The binder covers a surface of strands and neighbouring loops, rich in aromatic side chains, on Holliday junction resolvase, an enzyme that cuts four-way DNA junctions.

Target sequence: MFSNKKGYRVERKIRLMLSESGWHVIRSGGSLGEYDLIAFKRKKCVFFQVKSTSKKSLYYYGYSKPSFFGFPFLLVVDFGYGNIRILKPKKRVRSTEGEKFKEYLRKNT

Starting binder: MKTIYEELIEIIDEVIKTLIENQKAAEKSGKSKENEEIKKLIEALRKERKKLARILLELLDEEEKKEEKKQ

Predicted structure:
């Protein structure tokens, strides 16, 4: 699933940012397409899908519910130039929407 | 005092328990694709749990050896 070199680098960046903030992170095993990462911290378990785009908007057609089997599911979008956003999944994500990912990480320290 | 590995194992166990409950619901509803996805997720979590448990056991063994050397 990760034949796109840019997508792999972005996912790795997000994984490292999570790890640096104290999350234990498991990568998807490749046969599950709904999420890229499972992250654990204290009593939290969150599923993440990671996307990137050079455009001002992302059109997202993946798993669209705010939870995955009873756990939070969040979309992380890297718009480039340090602009990384996190939010509940929705079909159109503008580069100004959601919460800044670094602020999300700071709140969960 | 719990190590971070013990805390992670506990969290993974709770997640697996929740997924097993959802797997049973998927079986009753005849959602075979959803059931297979849950099965694969549980397998991945059990594999990660096994790695963490092995690390924890190794750490406990090293602490025990250090205590024996002090005596």
């Amino acid at each position: 699933m990760f034949s796109n070199k840019k997508g792999y680098r972005v996912e790795r960046k997000i994984r490292l940012m999570l790890s640096e903030s104290g999350w234990h992170v498991i990568r998807s095993g490749g046969s599950l397409g709904e999420y890229d990462l499972i992250a654990f911290k204290r009593k939290k378990c969150v599923f993440f899908q990671v996307k990137s785009t050079s455009k001002k908007s992302l059109y997202y057609y993946g798993y669209s519910k705010p939870s995955f089997f009873g756990f939070p599911f969040l979309l992380v979008v890297d718009f480039g130039y340090g602009n990384i956003r996190i939010l509940k999944p929705k079909k159109r994500v503008r580069s100004t929407e959601g919460e800044k990912f670094k602020e999300y990480l700071r709140k969960n320290t | 005092m719990k190590t971070i590995y013990e805390e992670l194992i506990e969290i993974i166990d709770e997640v697996i328990k929740t997924l097993i409950e959802n797997q049973k619901a998927a079986e009753k509803s005849g959602k075979s694709k959803e059931n297979e996805e849950i099965k694969k997720l549980i397998e991945a979590l059990r594999k990660e749990r096994k790695k963490l448990a092995r690390i924890l056991l190794e750490l406990l063994d090293e602490e025990e050896k250090k205590e024996e050397k002090k005596q």

The binder lays two helices across this surface. Every structure and outcome here is a computer prediction, untested by experiment. Each candidate carries one or more swaps in the binder and is compared with the parent sequence, the best design up to that point.

## Candidate 1

Would Ile11→Lys count as affinity maturation?

Result: No, predicted affinity erodes. Ile11, on the first helix, rests against the target's Phe40 and Arg42; with lysine, the complex cannot be modelled reliably. A positive charge probably suits neither the ring nor the arginine.

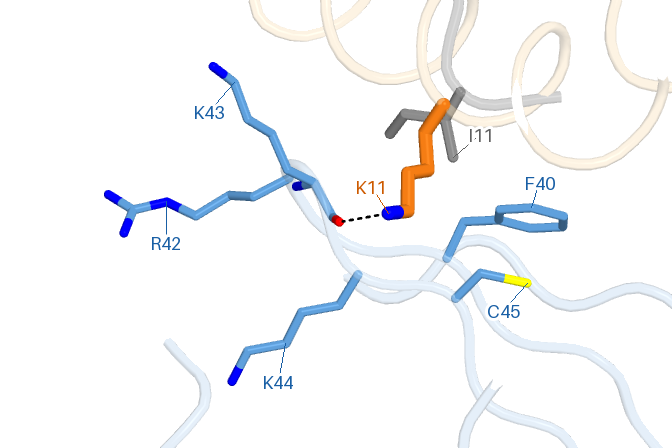
Ile11→Lys near the target's Phe40 and Arg42, with the old side chain gray, the new one orange and target residues blue. Only one of the repeated predictions is pictured each time, with dashes for its possible hydrogen bonds; the description keeps to bonds found in a majority of the models.

## Candidate 2

Would Asn22→Tyr hurt the binder's grip?

Result: No, binding is expected to hold steady. Asn22, further along the first helix, hydrogen-bonds to the backbone of the target's Phe69. Tyrosine leans on that residue instead, apparently an even trade.

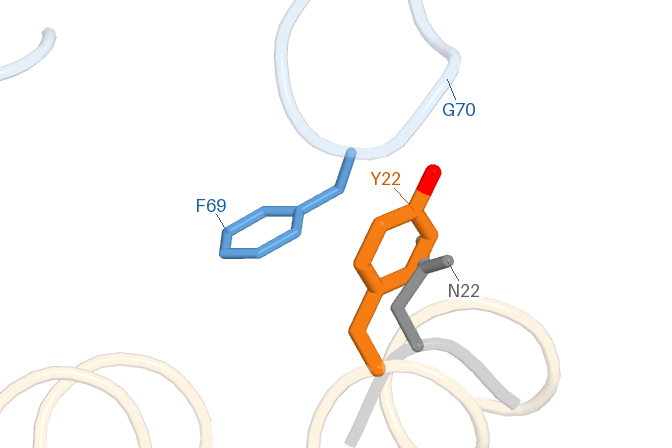
Asn22→Tyr beside the target's Phe69 and Gly70.

## Candidate 3

Following Leu41→Val, how does the binder compare with the parent sequence?

Result: It is predicted to bind comparably. Leu41, on the second helix, meets the target's Phe47. Valine keeps that contact and adds the target's Tyr35 and Phe68, so more neighbours alone do not guarantee a gain.

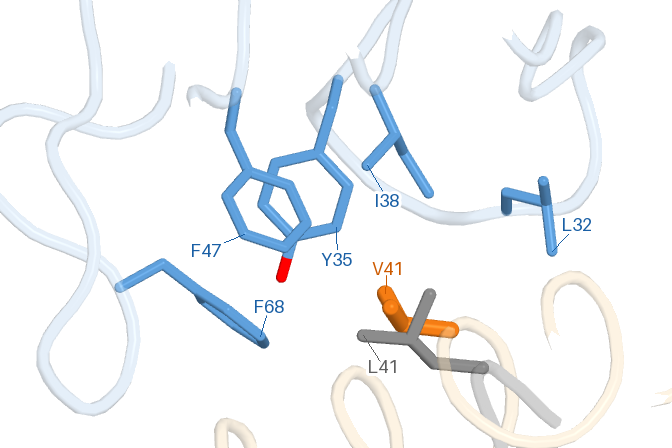
Leu41→Val among the target's Tyr35, Phe47 and Phe68.

## Candidate 4

Does Leu41→Tyr improve complementarity?

Result: Yes, modelled binding improves, and the swap is kept. Tyrosine reaches beyond the target's Phe47 to Ser28, Asp36, Ile38 and Phe68. A ring with a polar tip plausibly suits this partly greasy, partly polar site.

The binder also shifts. Its Leu19 gains the target's Phe47 and Phe68, its Glu34 forms a salt bridge with the target's Lys65, and its Glu37 no longer sits near the like charge of the target's own Glu34.

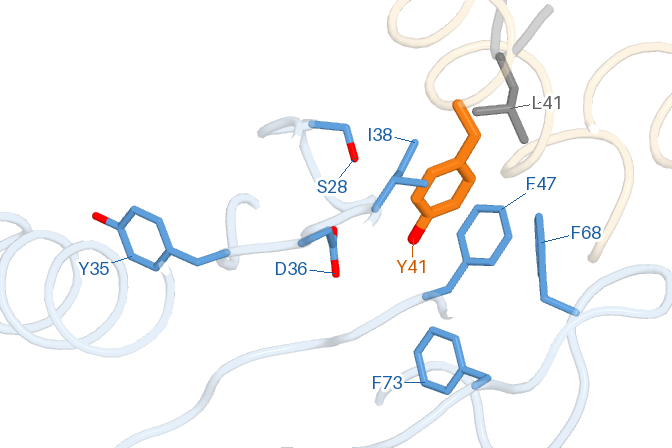
Leu41→Tyr with the target's Ser28, Asp36, Ile38, Phe47 and Phe68.

## Candidate 5

Is Ile11→Tyr an affinity-maturing change?

Result: Yes, predicted affinity rises, and Tyr11 joins the parent sequence. Isoleucine touches the target's Phe40. Tyrosine keeps this contact, extends to the target's Lys43 and Lys44, and hydrogen-bonds to the Lys43 backbone. It seems to offer both bulk and a polar group without adding positive charge.

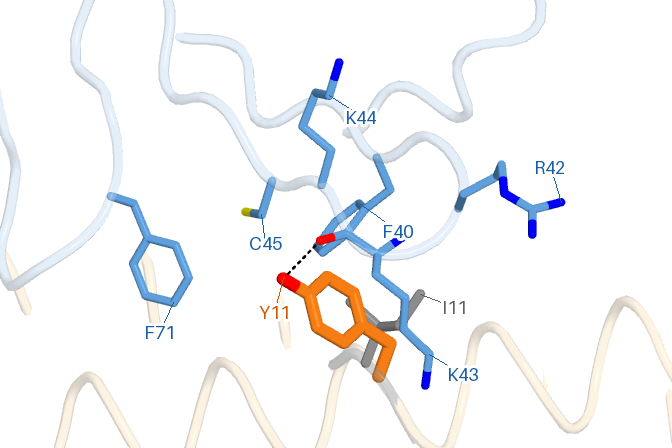
Ile11→Tyr beside the target's Phe40, Lys43 and Lys44.

## Candidate 6

Would Glu34→Ala loosen the binder's hold?

Result: Yes, predicted binding weakens sharply. The binder's Glu34, on the second helix, lies against the target's Tyr63 and Phe69 while pairing with Lys65. Alanine has neither that reach nor that charge, which may be why no dependable complex emerges.

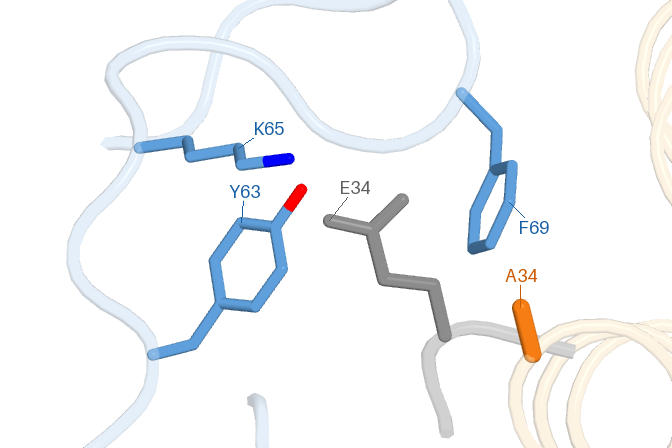
Glu34→Ala near the target's Tyr63, Lys65 and Phe69.

## Candidate 7

After Glu34→Ser + Ala44→Ser + Glu48→Asp, how does binding compare?

Result: It is predicted to be far worse, and the binder's placement becomes uncertain. In the parent sequence, Glu34 pairs with the target's Lys65, Ala44 touches the target's Ser28, and Glu48 hydrogen-bonds to the target's His24 while resting on Ile26. All these second-helix positions change together, so no single swap can take the blame.

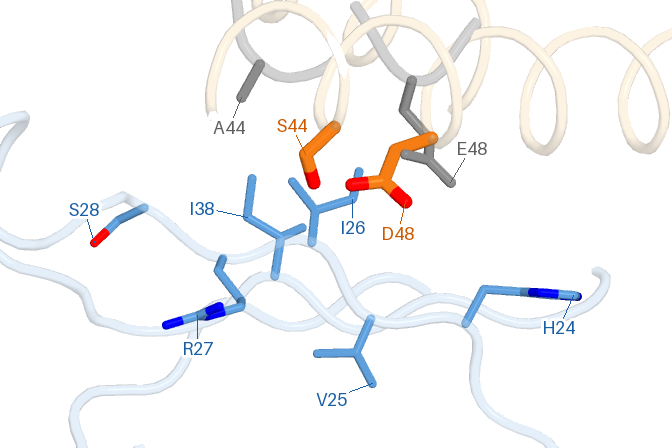
Glu48→Asp and Ala44→Ser near the target's His24, Ile26 and Ser28.

## Candidate 8

Does Glu34→Asp make a better fit?

Result: No, computed binding worsens. Aspartate keeps the charge but is one carbon shorter. It only grazes the target's Tyr63, losing Phe69 and the Lys65 salt bridge, while the binder's Leu19 loses the target's Phe68. Length seems to matter alongside charge.

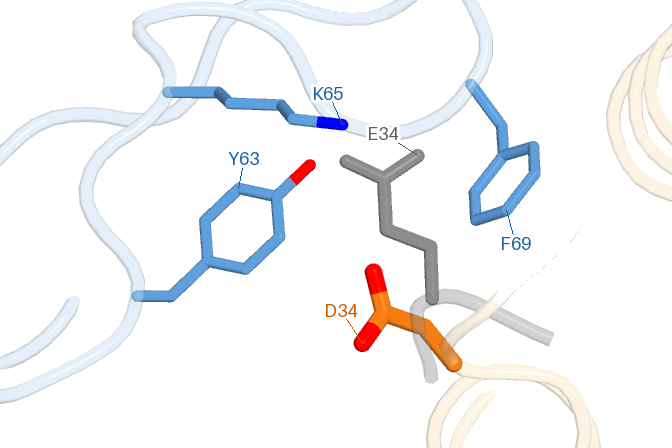
Glu34→Asp facing the target's Tyr63, Lys65 and Phe69.

## Candidate 9

Would Glu37→Met mature affinity?

Result: Yes, predicted affinity increases, and the swap is carried forward. Glu37, on the second helix, touches the target's Phe68; methionine nestles among Tyr63, Phe68 and Phe73. A flexible, nonpolar chain probably suits these rings better than a carboxylate does. The binder's Lys33 also picks up the target's Gly62.

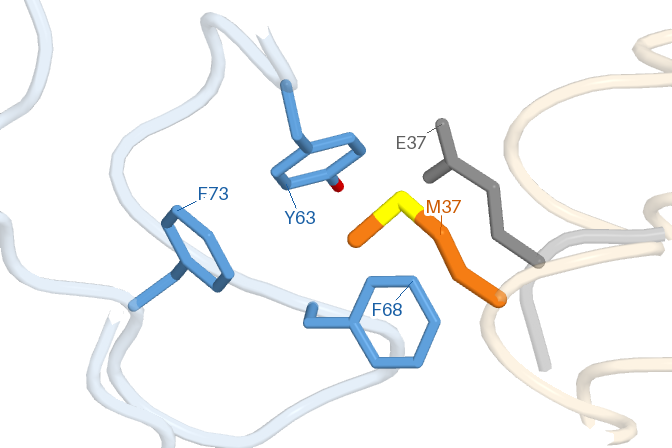
Glu37→Met among the target's Tyr63, Phe68 and Phe73.

## Candidate 10

Would Tyr11→Lys + Ile38→His + Glu48→Asp hurt the grip?

Result: Yes, predicted binding is much weaker, and the binder sits differently. Position 11 leaves the target's Phe40 and the Lys43 backbone for Phe69. The binder's His38 finds no lasting partner, whereas isoleucine lay against the target's Phe68 and Phe69. Position 48 abandons the target's His24 and Ile26 to hydrogen-bond with Tyr35. The swaps' separate effects remain unknown.

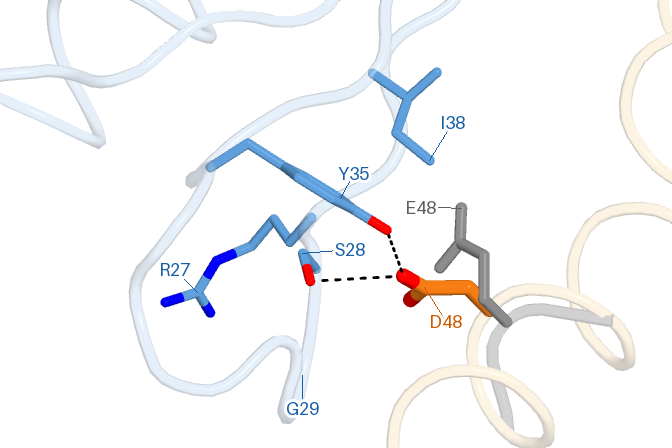
Glu48→Asp near the target's Ser28 and Tyr35, with the old binder laid onto the new pose.

## Candidate 11

With Met37 now present, how does Glu34→Asp compare with the parent sequence?

Result: It is predicted to bind worse. This time aspartate retains the target's Tyr63 and Phe69, but the Lys65 salt bridge disappears, as does the contact between the binder's Lys33 and the target's Gly62. Both aspartate candidates lose the bridge, suggesting that it needs glutamate's reach.

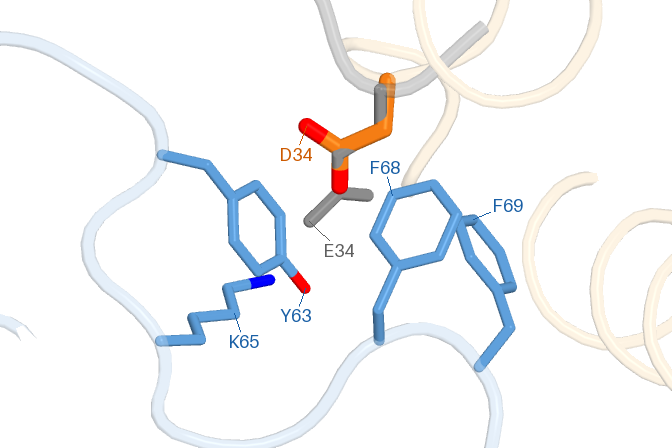
Glu34→Asp beside the target's Tyr63, Lys65, Phe68 and Phe69.

## Candidate 12

Does Leu52→Phe improve the match between the surfaces?

Result: No, modelled binding declines. Leu52, on the second helix, just brushes the target's His24, and phenylalanine makes no consistent contact. Elsewhere, the binder's Tyr41 loses a hydrogen bond to the target's Asp36, and the binder's Lys33 leaves the target's Gly62. The local contacts do not explain these distant losses.

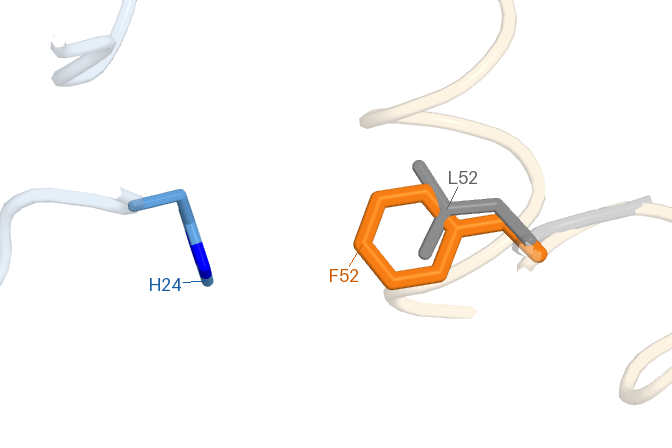
Leu52→Phe near the target's His24.

## Candidate 13

Would Glu48→Leu qualify as affinity maturation?

Result: No, predicted affinity falls steeply, and no reliable binding mode is found. Leucine could in principle cover the target's Ile26, but it cannot replace glutamate's hydrogen bond to His24. That polar link is likely an anchor.

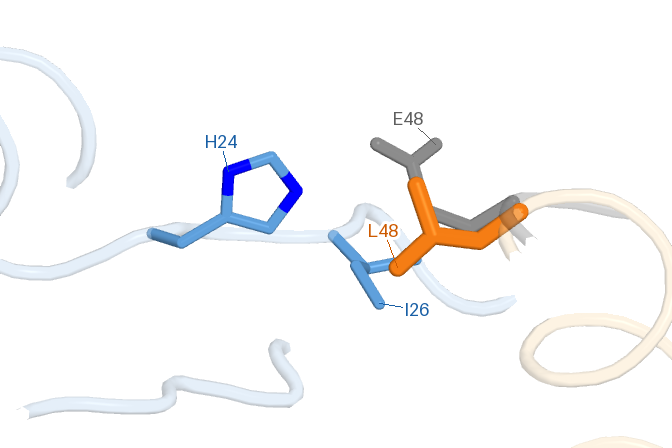
Glu48→Leu near the target's His24 and Ile26, with the variant laid onto the earlier design's pose.

## Candidate 14

Would Ala44→Gly weaken the binder's hold?

Result: Yes, binding is expected to suffer greatly, and the complex no longer settles into a trustworthy arrangement. Glycine removes the methyl group that meets the target's Ser28 and may also loosen the second helix.

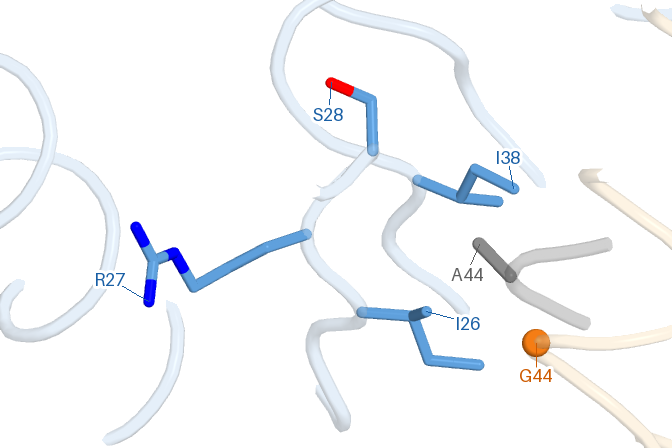
Ala44→Gly opposite the target's Ile26 and Ser28.

## Candidate 15

Following Asn22→Gly + Ile38→Ala + Ala44→Val, how does the binder compare?

Result: It is predicted to bind better, and all three swaps are kept. Gly22 gives up the backbone hydrogen bond to the target's Phe69 and scarcely meets that residue. Ala38 keeps the target's Phe68 but releases Phe69, while Val44 stays against the target's Ser28.

Meanwhile, the binder's Leu19 gains the target's Phe69 and its Glu34 gains Phe68, though its Lys33 loses Gly62. Smaller side chains may let the target's aromatic loop settle closer, but no swap can be credited alone.

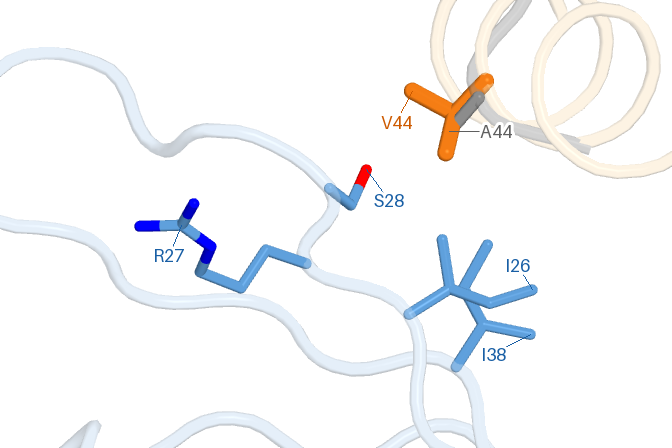
Ala44→Val opposite the target's Ile26 and Ser28.

## Candidate 16

Does Lys40→His improve complementarity?

Result: No, predicted binding is essentially unchanged. The binder's Lys40, on the second helix, trades a salt bridge with the target's Asp36 for histidine's contact and backbone hydrogen bond with Ser28. The binder's Met37 loses the target's Phe73, and its Tyr41 no longer rests against Asp36. Gains and losses appear to cancel.

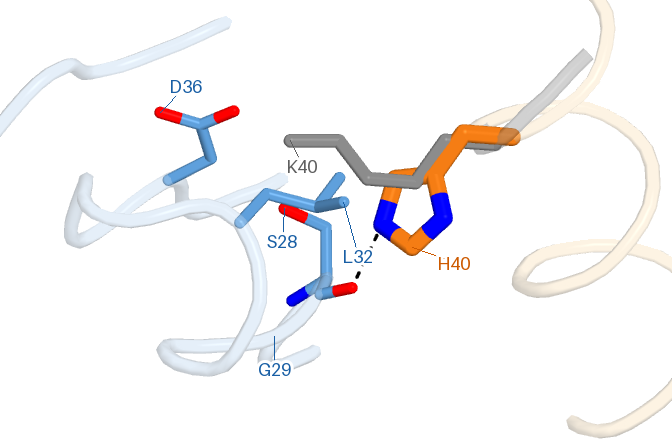
Lys40→His near the target's Ser28 and Asp36.

## Candidate 17

Is Glu67→Asp an affinity-maturing swap?

Result: No, computed affinity stays flat. Neither side chain, near the end of the second helix, keeps any contact with the target, which probably explains the indifference.

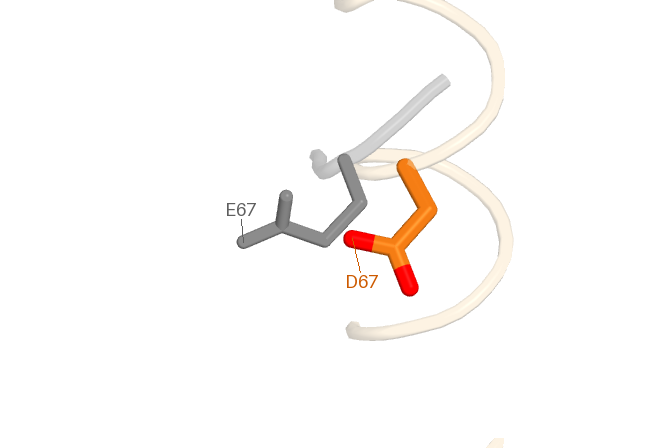
Glu67→Asp, with no target residue close enough to be drawn.

## What this target wants

The best design overall is candidate 15, carrying Ile11→Tyr + Asn22→Gly + Glu37→Met + Ile38→Ala + Leu41→Tyr + Ala44→Val. It is predicted to bind far better than the starting binder, and its interface is modelled with confidence.

Final binder: MKTIYEELIEYIDEVIKTLIEGQKAAEKSGKSKENEMAKKYIEVLRKERKKLARILLELLDEEEKKEEKKQ

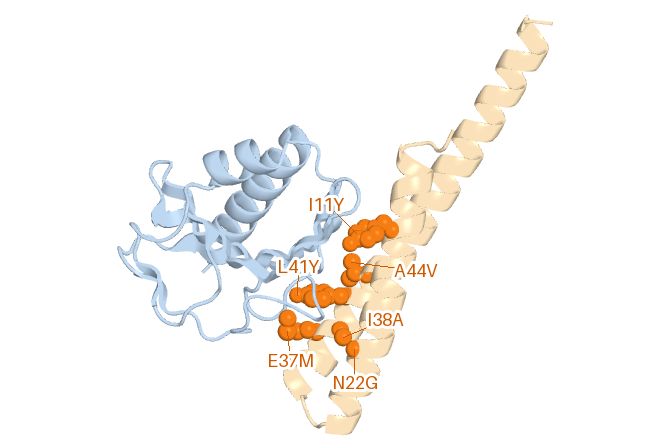
The whole final complex, with the target pale blue, the binder pale orange and side chains that differ from the start as orange spheres.

The predictions favor broad cover of the target's aromatic surface. The binder's Leu8, Ile12, Val15, Thr18, Leu19 and Leu45 supply much of it, although none is varied here. Tyrosine is favored at binder position 11, beside the target's Phe40 and Lys43, and at 41, between the target's Phe47 and Asp36. Methionine at 37 suits the target's cluster of Tyr63, Phe68 and Phe73.

They also favor keeping glutamate at binder positions 34 and 48, reaching the target's Lys65 and His24. Position 44 appears to need a small nonpolar side chain, alanine or valine, with valine supported only alongside Gly22 and Ala38. Positions 22, 40 and 67 tolerate the single swaps tried. The changes to avoid, by these predictions, are lysine at 11, a shorter side chain at 34, glycine at 44, leucine at 48 and phenylalanine at 52.